# Designing a minibinder for a Paenibacillus DUF551 protein

The target is a DUF551 domain-containing protein from Paenibacillus, possibly just one domain of it.

Target sequence: MNWVNIRDIYPDRWVLVEALAAHSNNHIRTIEEMSIVSEYDNPKNAWASYKKLHLSEPTRELYVFYTGNEFIEVIEQPFTGIRGLQ

Starting binder: NLFEEVEEIRKEMKEGKFGKVNPGRENIIREFFELLKKFSEEEYKKKEKLVKELIEIIKEIKEEQ

Backbone model:
């Protein structure tokens, strides 16, 4: 599924997704296809689910997104703090 | 007020006071903060519970480093 499709199916939801197809360019990772792992009506449960899965399955490319946001952006750079924050 | 608290968090993040944050946690902080930026001051009052939850999670991630 792409982001537009996810927003149509899961409006105003917090989604835990796994990237299926993605590419990186100029320190930005574009997620072209993703699968829904779980969806929630609140951020606390989404965060808790992310923590659990990331700890037990660290090789899965997991993200938490809010479907109220029209765009998603993943910044791919080394651990140097929070970058690109406006 | 919550609006001012969000602005203080924004300044701390831009100044690098969060330290090293792994990419997954960094993504969550960005996602939550982008949502907070869209709220007017009046919406902060109407959605107080959600705003407080988002702030609490961002602070939790900051302290885990």
């Amino acid at each position: 599924m792409n982001w537009v499709n996810i927003r149509d199916i899961y409006p105003d939801r917090w989604v835990l997704v796994e990237a299926l197809a993605a590419h990186s360019n100029n320190h930005i990772r574009t997620i072209e296809e993703m699968s829904i792992v779980s969806e929630y009506d609140n951020p606390k449960n989404a965060w808790a689910s992310y923590k659990k899965l990331h700890l037990s399955e660290p090789t899965r490319e997991l993200y938490v997104f809010y479907t109220g946001n029209e765009f998603i952006e993943v910044i791919e750079q080394p651990f140097t703090g929070i970058r690109g924050l406006q | 007020n919550l609006f001012e608290e969000v602005e203080e968090i924004r300044k701390e993040m831009k100044e690098g006071k969060f330290g090293k944050v792994n990419p997954g946690r960094e993504n969550i902080i960005r996602e939550f903060f982008e949502l907070l930026k869209k709220f007017s001051e009046e919406e902060y009052k109407k959605k107080e519970k959600l705003v407080k939850e988002l702030i609490e999670i961002i602070k939790e991630i900051k302290e885990e480093q």

All structures and shifts in binding described here are predictions, not measurements.

## Step 1

Is complex formation favoured or disfavoured by Glu26Leu + Glu34Ile in the binder?

Favoured, by prediction, so this variant becomes the baseline for comparison. On the binder's second helix, Leu26 keeps glutamate's contact with target Ile82 and adds Pro78, while Ile34 reaches target Asn69 where Glu34 had no steady partner. Leucine probably suits its nonpolar neighbours better than a charge does, though either change could be responsible.

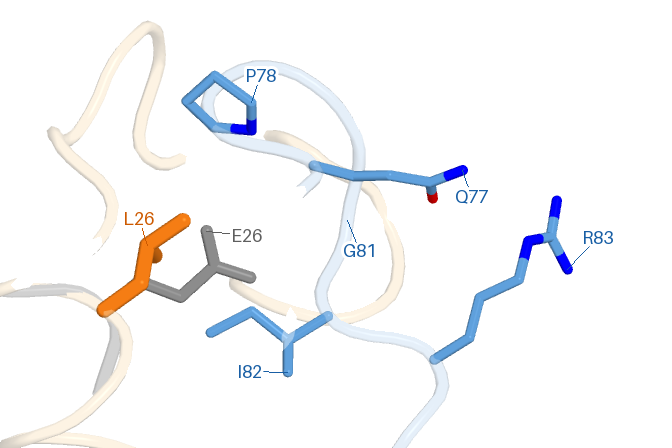
Glu26Leu, with the old side chain gray, the new one orange, and target residues including Pro78 and Ile82 blue. In every panel, a dashed line is a polar contact in that particular model; only those that persist from model to model count as bonds in the text.

## Step 2

If the binder carried Val21Ala + Leu26Asp + Leu35Pro, would binding get stronger?

No, it is predicted to weaken. Loop residue 21 picks up target Pro78, but Asp26 trades Pro78 and Ile82 for Phe79. Leu35 rested against target Trp14 and Tyr66, whereas proline only grazes Trp14 and may distort the second helix.

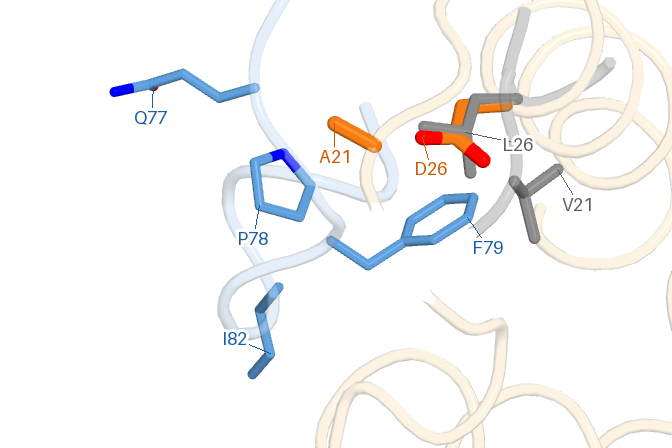
Leu26Asp and Val21Ala beside target Pro78, Phe79 and Ile82.

## Step 3

Is Arg25Thr + Ile34Lys an improvement or a regression over the baseline?

A large improvement in predicted binding, and both changes are kept. Thr25 preserves arginine's packing against target Trp47 and adds a hydrogen bond from its backbone to target Tyr50, which binder Asn22 now bonds too. Lys34 merely brushes target Asn69, Phe71 and Glu73. The compact threonine may let the second helix settle closer, but its effect is not isolated.

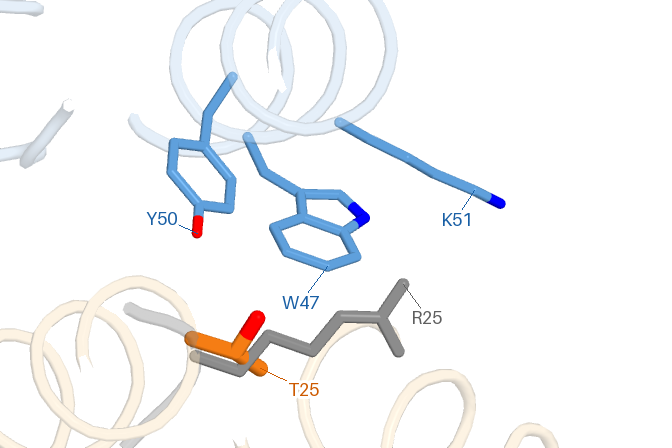
Arg25Thr beside target Trp47, Tyr50 and Lys51.

## Step 4

Does Asn27Ser + Lys38Asn + Ile57Leu hurt binding?

Yes, predicted binding suffers badly. Ser27 retains asparagine's contacts with target Tyr63, Val64 and Phe65. Asn38, perhaps too short, loses lysine's hydrogen bond to target Asn69. On the third helix, Leu57 still meets target Trp47 but exchanges Lys44 for Pro43. Any of these changes could contribute.

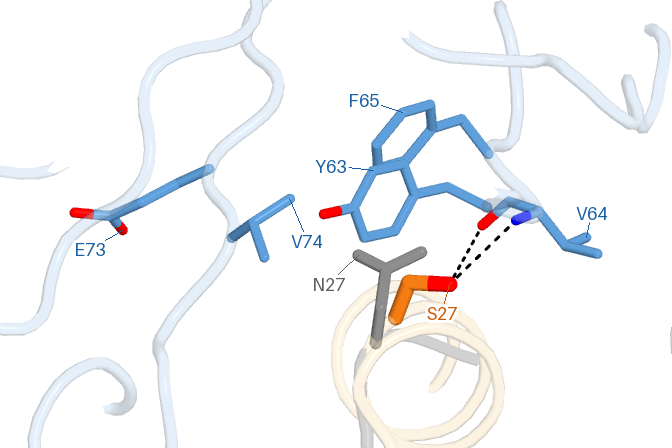
Asn27Ser beside target Tyr63, Val64 and Phe65.

## Step 5

Is Gly16Ser + Arg30Leu positive, negative or null for affinity?

Negative, by prediction. Loop residue Ser16 gains a backbone hydrogen bond with target Gly81, and Leu30 lies against target Ile75, Ile82, Gly84 and Leu85. These apparently cannot replace Arg30's salt bridge to target Glu73 and its hydrogen bonds to the Glu73 and Gly84 backbones.

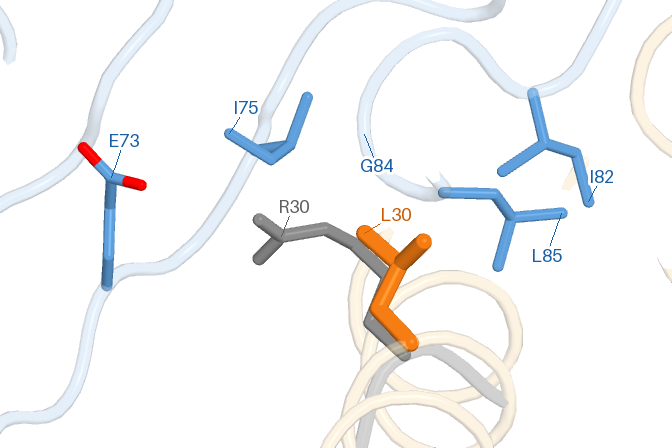
Arg30Leu among target Glu73, Ile75, Gly84 and Leu85.

## Step 6

Does Leu26Glu + Lys38Phe favour or disfavour complex formation?

It strongly disfavours it in the model. Leu26 touches target Ile75, Gln77 and Ile82 in the baseline, and Lys38 bonds to target Asn69. Neither replacement finds a lasting partner. Glutamate is probably too polar for its patch, and a phenyl ring cannot supply lysine's hydrogen bond.

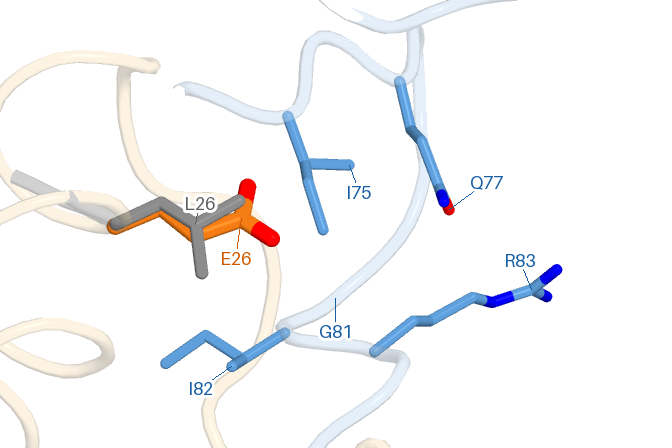
Leu26Glu near target Ile75, Gln77 and Ile82.

## Step 7

Would Met13Ser + Phe33Met + Glu60Gln strengthen binding?

No, weaker binding is expected. On the first helix, Ser13 replaces methionine's packing against target Ile82 with a hydrogen bond to its backbone. Met33 touches target Leu85, as phenylalanine did. Neutral Gln60 gives up the salt bridge to target Lys51, so lost charge pairing or lost nonpolar bulk could explain the decline.

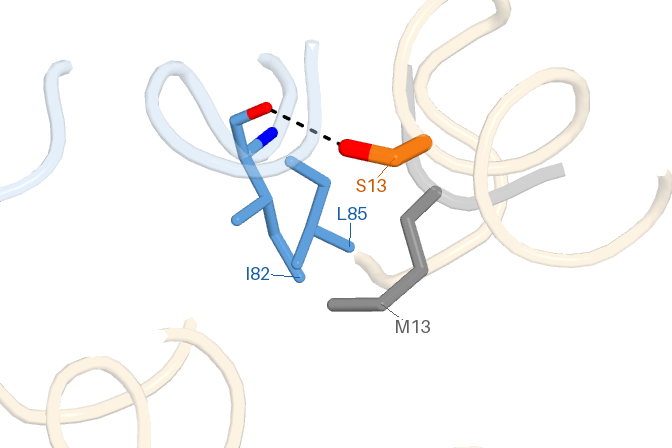
Met13Ser beside target Ile82 and Leu85.

## Step 8

Does Glu31Met + Ile61Tyr improve on the baseline or fall behind it?

It falls behind in predicted binding. Glu31, midway along the second helix, hydrogen-bonds to target Asn69 and the Tyr66 backbone. Methionine offers only packing, against target Trp14, Val64 and Phe65, which is probably a poor exchange. Tyr61 keeps isoleucine's contact with target Trp47, though its bulk may also matter.

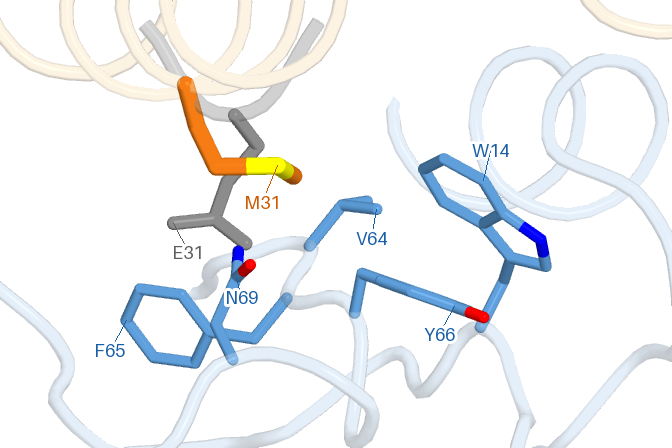
Glu31Met among target Trp14, Phe65, Tyr66 and Asn69.

## Step 9

Would Gly24Leu + Ile61Leu harm binding?

Yes, the prediction is much worse. The binder can no longer be placed reliably, so there are no new contacts to interpret. Gly24, early in the second helix, lightly touches target Tyr50, Leu62 and Tyr63, and leucine may not fit there. Altering Ile61, against target Trp47, could also contribute.

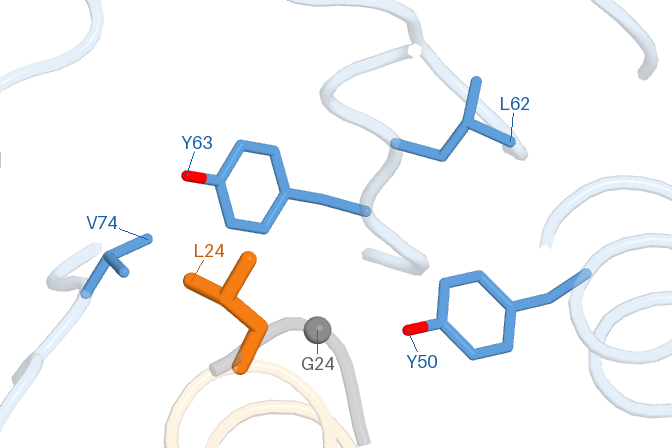
Gly24Leu with target Tyr50, Leu62 and Tyr63.

## Step 10

How does Pro23Trp + Glu64Tyr rate for affinity: positive, negative or null?

Negative, as computed. Pro23 made only glancing contact, while tryptophan lies against target Tyr63, Val74 and Glu76. However, binder Asn27 loses its bond to the target's Val64 backbone, and binder Tyr64 replaces a salt bridge to target Lys51 with packing. The polar losses seem to outweigh the added surface.

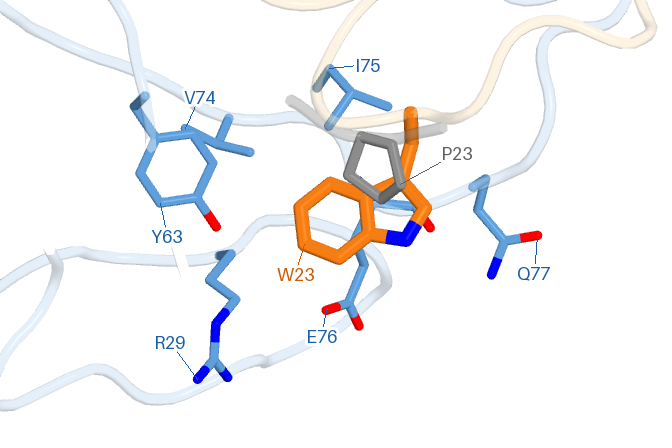
Pro23Trp beside target Tyr63, Val74 and Glu76.

## Step 11

Is the complex favoured or disfavoured with Met13Gln + Leu26Asn + Asn27Lys?

Strongly disfavoured, according to the prediction. Gln13 and Asn26 lose their predecessors' hold on the nonpolar stretch around target Ile82. Lys27 touches target Tyr63 and Val74 but lacks asparagine's bond to the Val64 backbone. The binder shifts, and its Arg30 leaves target Glu73 and Ile75, suggesting that these anchors support one another.

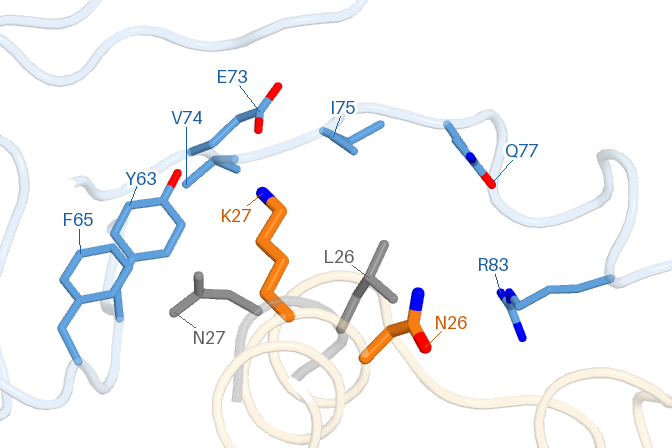
Asn27Lys and Leu26Asn near target Tyr63, Val74 and Ile75.

## Step 12

With Asn22Gln + Arg30Ser + Glu60Gln, would the binder hold more tightly?

No, its modelled grip loosens. Gln22 loses the hydrogen bond to target Tyr50, while Ser30 and Gln60 forfeit salt bridges to target Glu73 and Lys51. This echoes steps 5 and 7, although neither charge is tested alone.

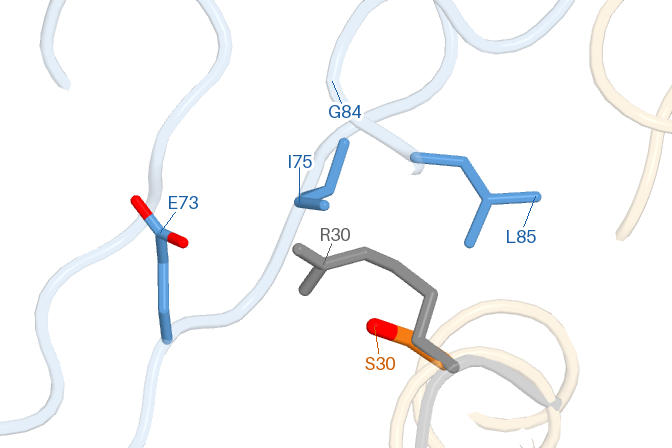
Arg30Ser near target Glu73, Ile75 and Leu85.

## Step 13

Is Asn22Val + Gly24Ile an advance or a setback?

A large setback for predicted binding. Valine cannot make Asn22's hydrogen bond to target Tyr50. Ile24 presses against target Tyr63, while binder Asn27 loses that ring and binder Thr25 loses its Tyr50 bond. As in step 9, bulk at position 24 may push the helix out of place.

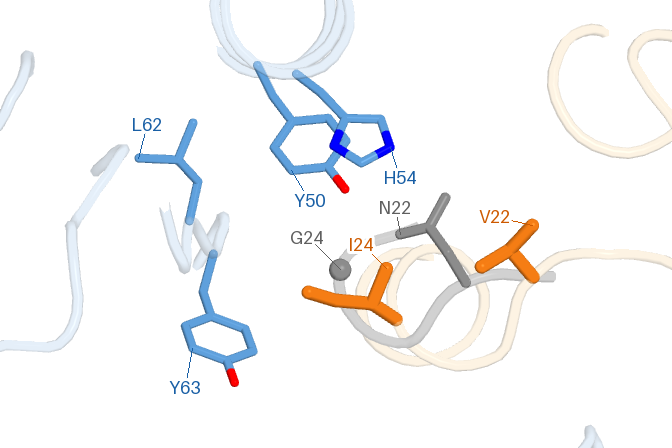
Gly24Ile and Asn22Val beside target Tyr50, His54 and Tyr63.

## Step 14

Does binding suffer with Leu26Asp + Ile61Leu?

Yes, severely, in the prediction. Leu61 still meets target Trp47, but Asp26 leaves target Ile75, Gln77 and Ile82 for Phe79. Binder Arg30 and Glu31 also lose bonds to target Glu73 and Tyr66, respectively. The acid is a plausible cause, though Ile61Leu also featured in step 9.

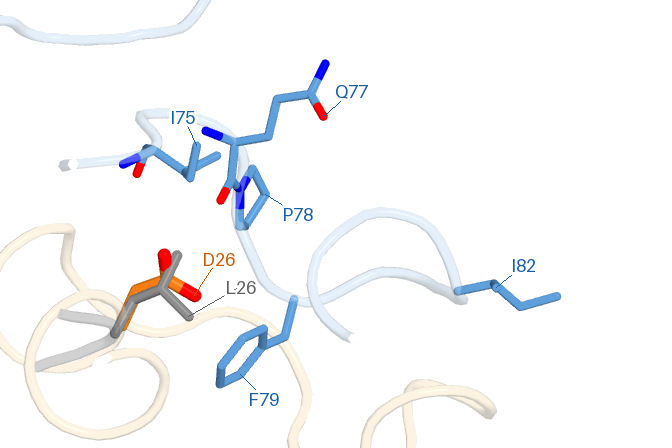
Leu26Asp among target Ile75, Gln77, Phe79 and Ile82.

## Step 15

Is the effect of Thr25Ile + Leu26Glu on affinity positive, negative or null?

It is expected to be negative. Ile25 leans on target Tyr50 but loses threonine's Trp47 contact and backbone hydrogen bond. Glu26 only skims target Ile82 and Arg83, again suggesting that this patch prefers leucine.

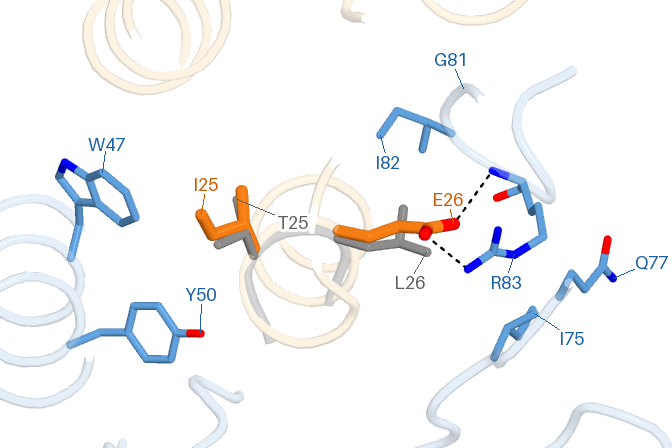
Leu26Glu and Thr25Ile with target Trp47, Tyr50, Ile82 and Arg83.

## Step 16

Is complex formation helped or hindered by Gly19Glu + Leu54Met + Ile57Val?

Helped, by prediction, and all three changes join the baseline. On the third helix, Met54 reaches target Trp14 where leucine touched Pro43, and Val57 keeps isoleucine's contacts with target Lys44 and Trp47. Loop position 19 has no stable partner before or after. Flexible methionine may fit well against the aromatic ring, but the contacts do not single out a cause.

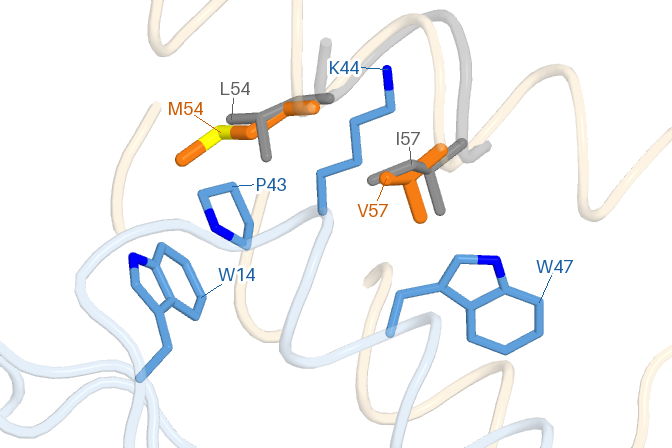
Ile57Val and Leu54Met beside target Trp14, Pro43, Lys44 and Trp47.

## Step 17

Would binding get stronger with Glu53Ile + Val57Phe?

No, it is predicted to weaken sharply. Ile53 firms up glutamate's faint contact with target Pro43, while Phe57 keeps target Trp47 but loses Lys44. Binder Phe32 comes away from target Trp14 and Pro43, and binder Phe33 from target Leu85, so the new ring may be prying the second helix off.

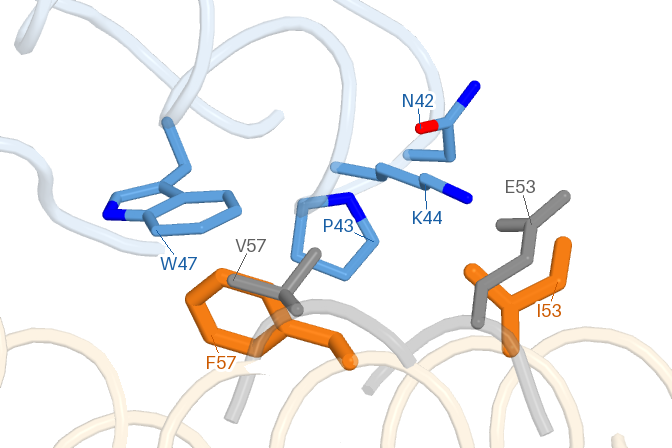
Val57Phe and Glu53Ile beside target Pro43, Lys44 and Trp47.

## The final design

The best design comes from step 16 and is predicted to bind far better than the start. Its net changes are Gly19Glu + Arg25Thr + Glu26Leu + Glu34Lys + Leu54Met + Ile57Val.

Final sequence: NLFEEVEEIRKEMKEGKFEKVNPGTLNIIREFFKLLKKFSEEEYKKKEKLVKEMIEVIKEIKEEQ

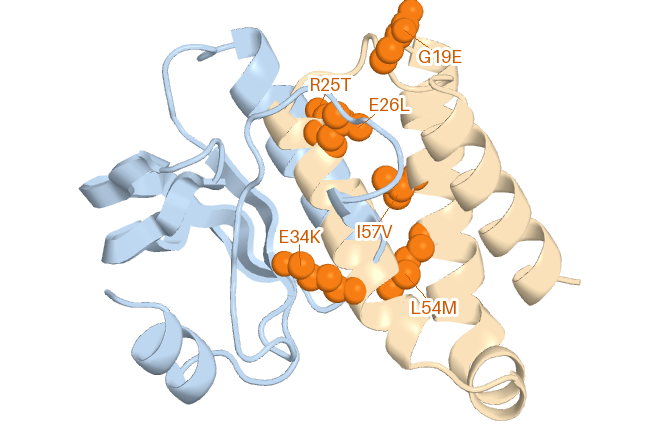
The final complex, with the target pale blue, the binder pale orange and side chains that differ from the start as orange spheres.

## What this target wants

Because changes always came in groups, preferences at single positions are inferences.

The predictions favour a nonpolar core on the binder's second and third helices. Binder Ile28 and Phe32, never varied, join Leu35, Met54, Val57 and Ile61 in covering the surface around target Trp14 and Trp47. Position 57 appears to suit valine or isoleucine, and position 25 the small threonine. Binder Met13, Leu26 and Phe33 supply hydrophobic partners for the target's tail, at Phe79 and Leu85 in the final model.

Around that core, the predictions favour specific polar pairings: binder Asn22 with target Tyr50 or, finally, His54; Asn27 with the target's Val64 backbone; Glu31 with its Tyr66 backbone and Asn69; Lys38 with its Asn69; and Glu60 and Glu64 with its Lys51. Arginine is preferred at binder position 30, although it retains only its packing against target Ile75 in the final model.

On the binder, the predictions argue against acidic or small polar residues at 26, bulk in place of Gly24, a large ring at 57, proline at 35, and trading hydrogen bonds or salt bridges for extra packing.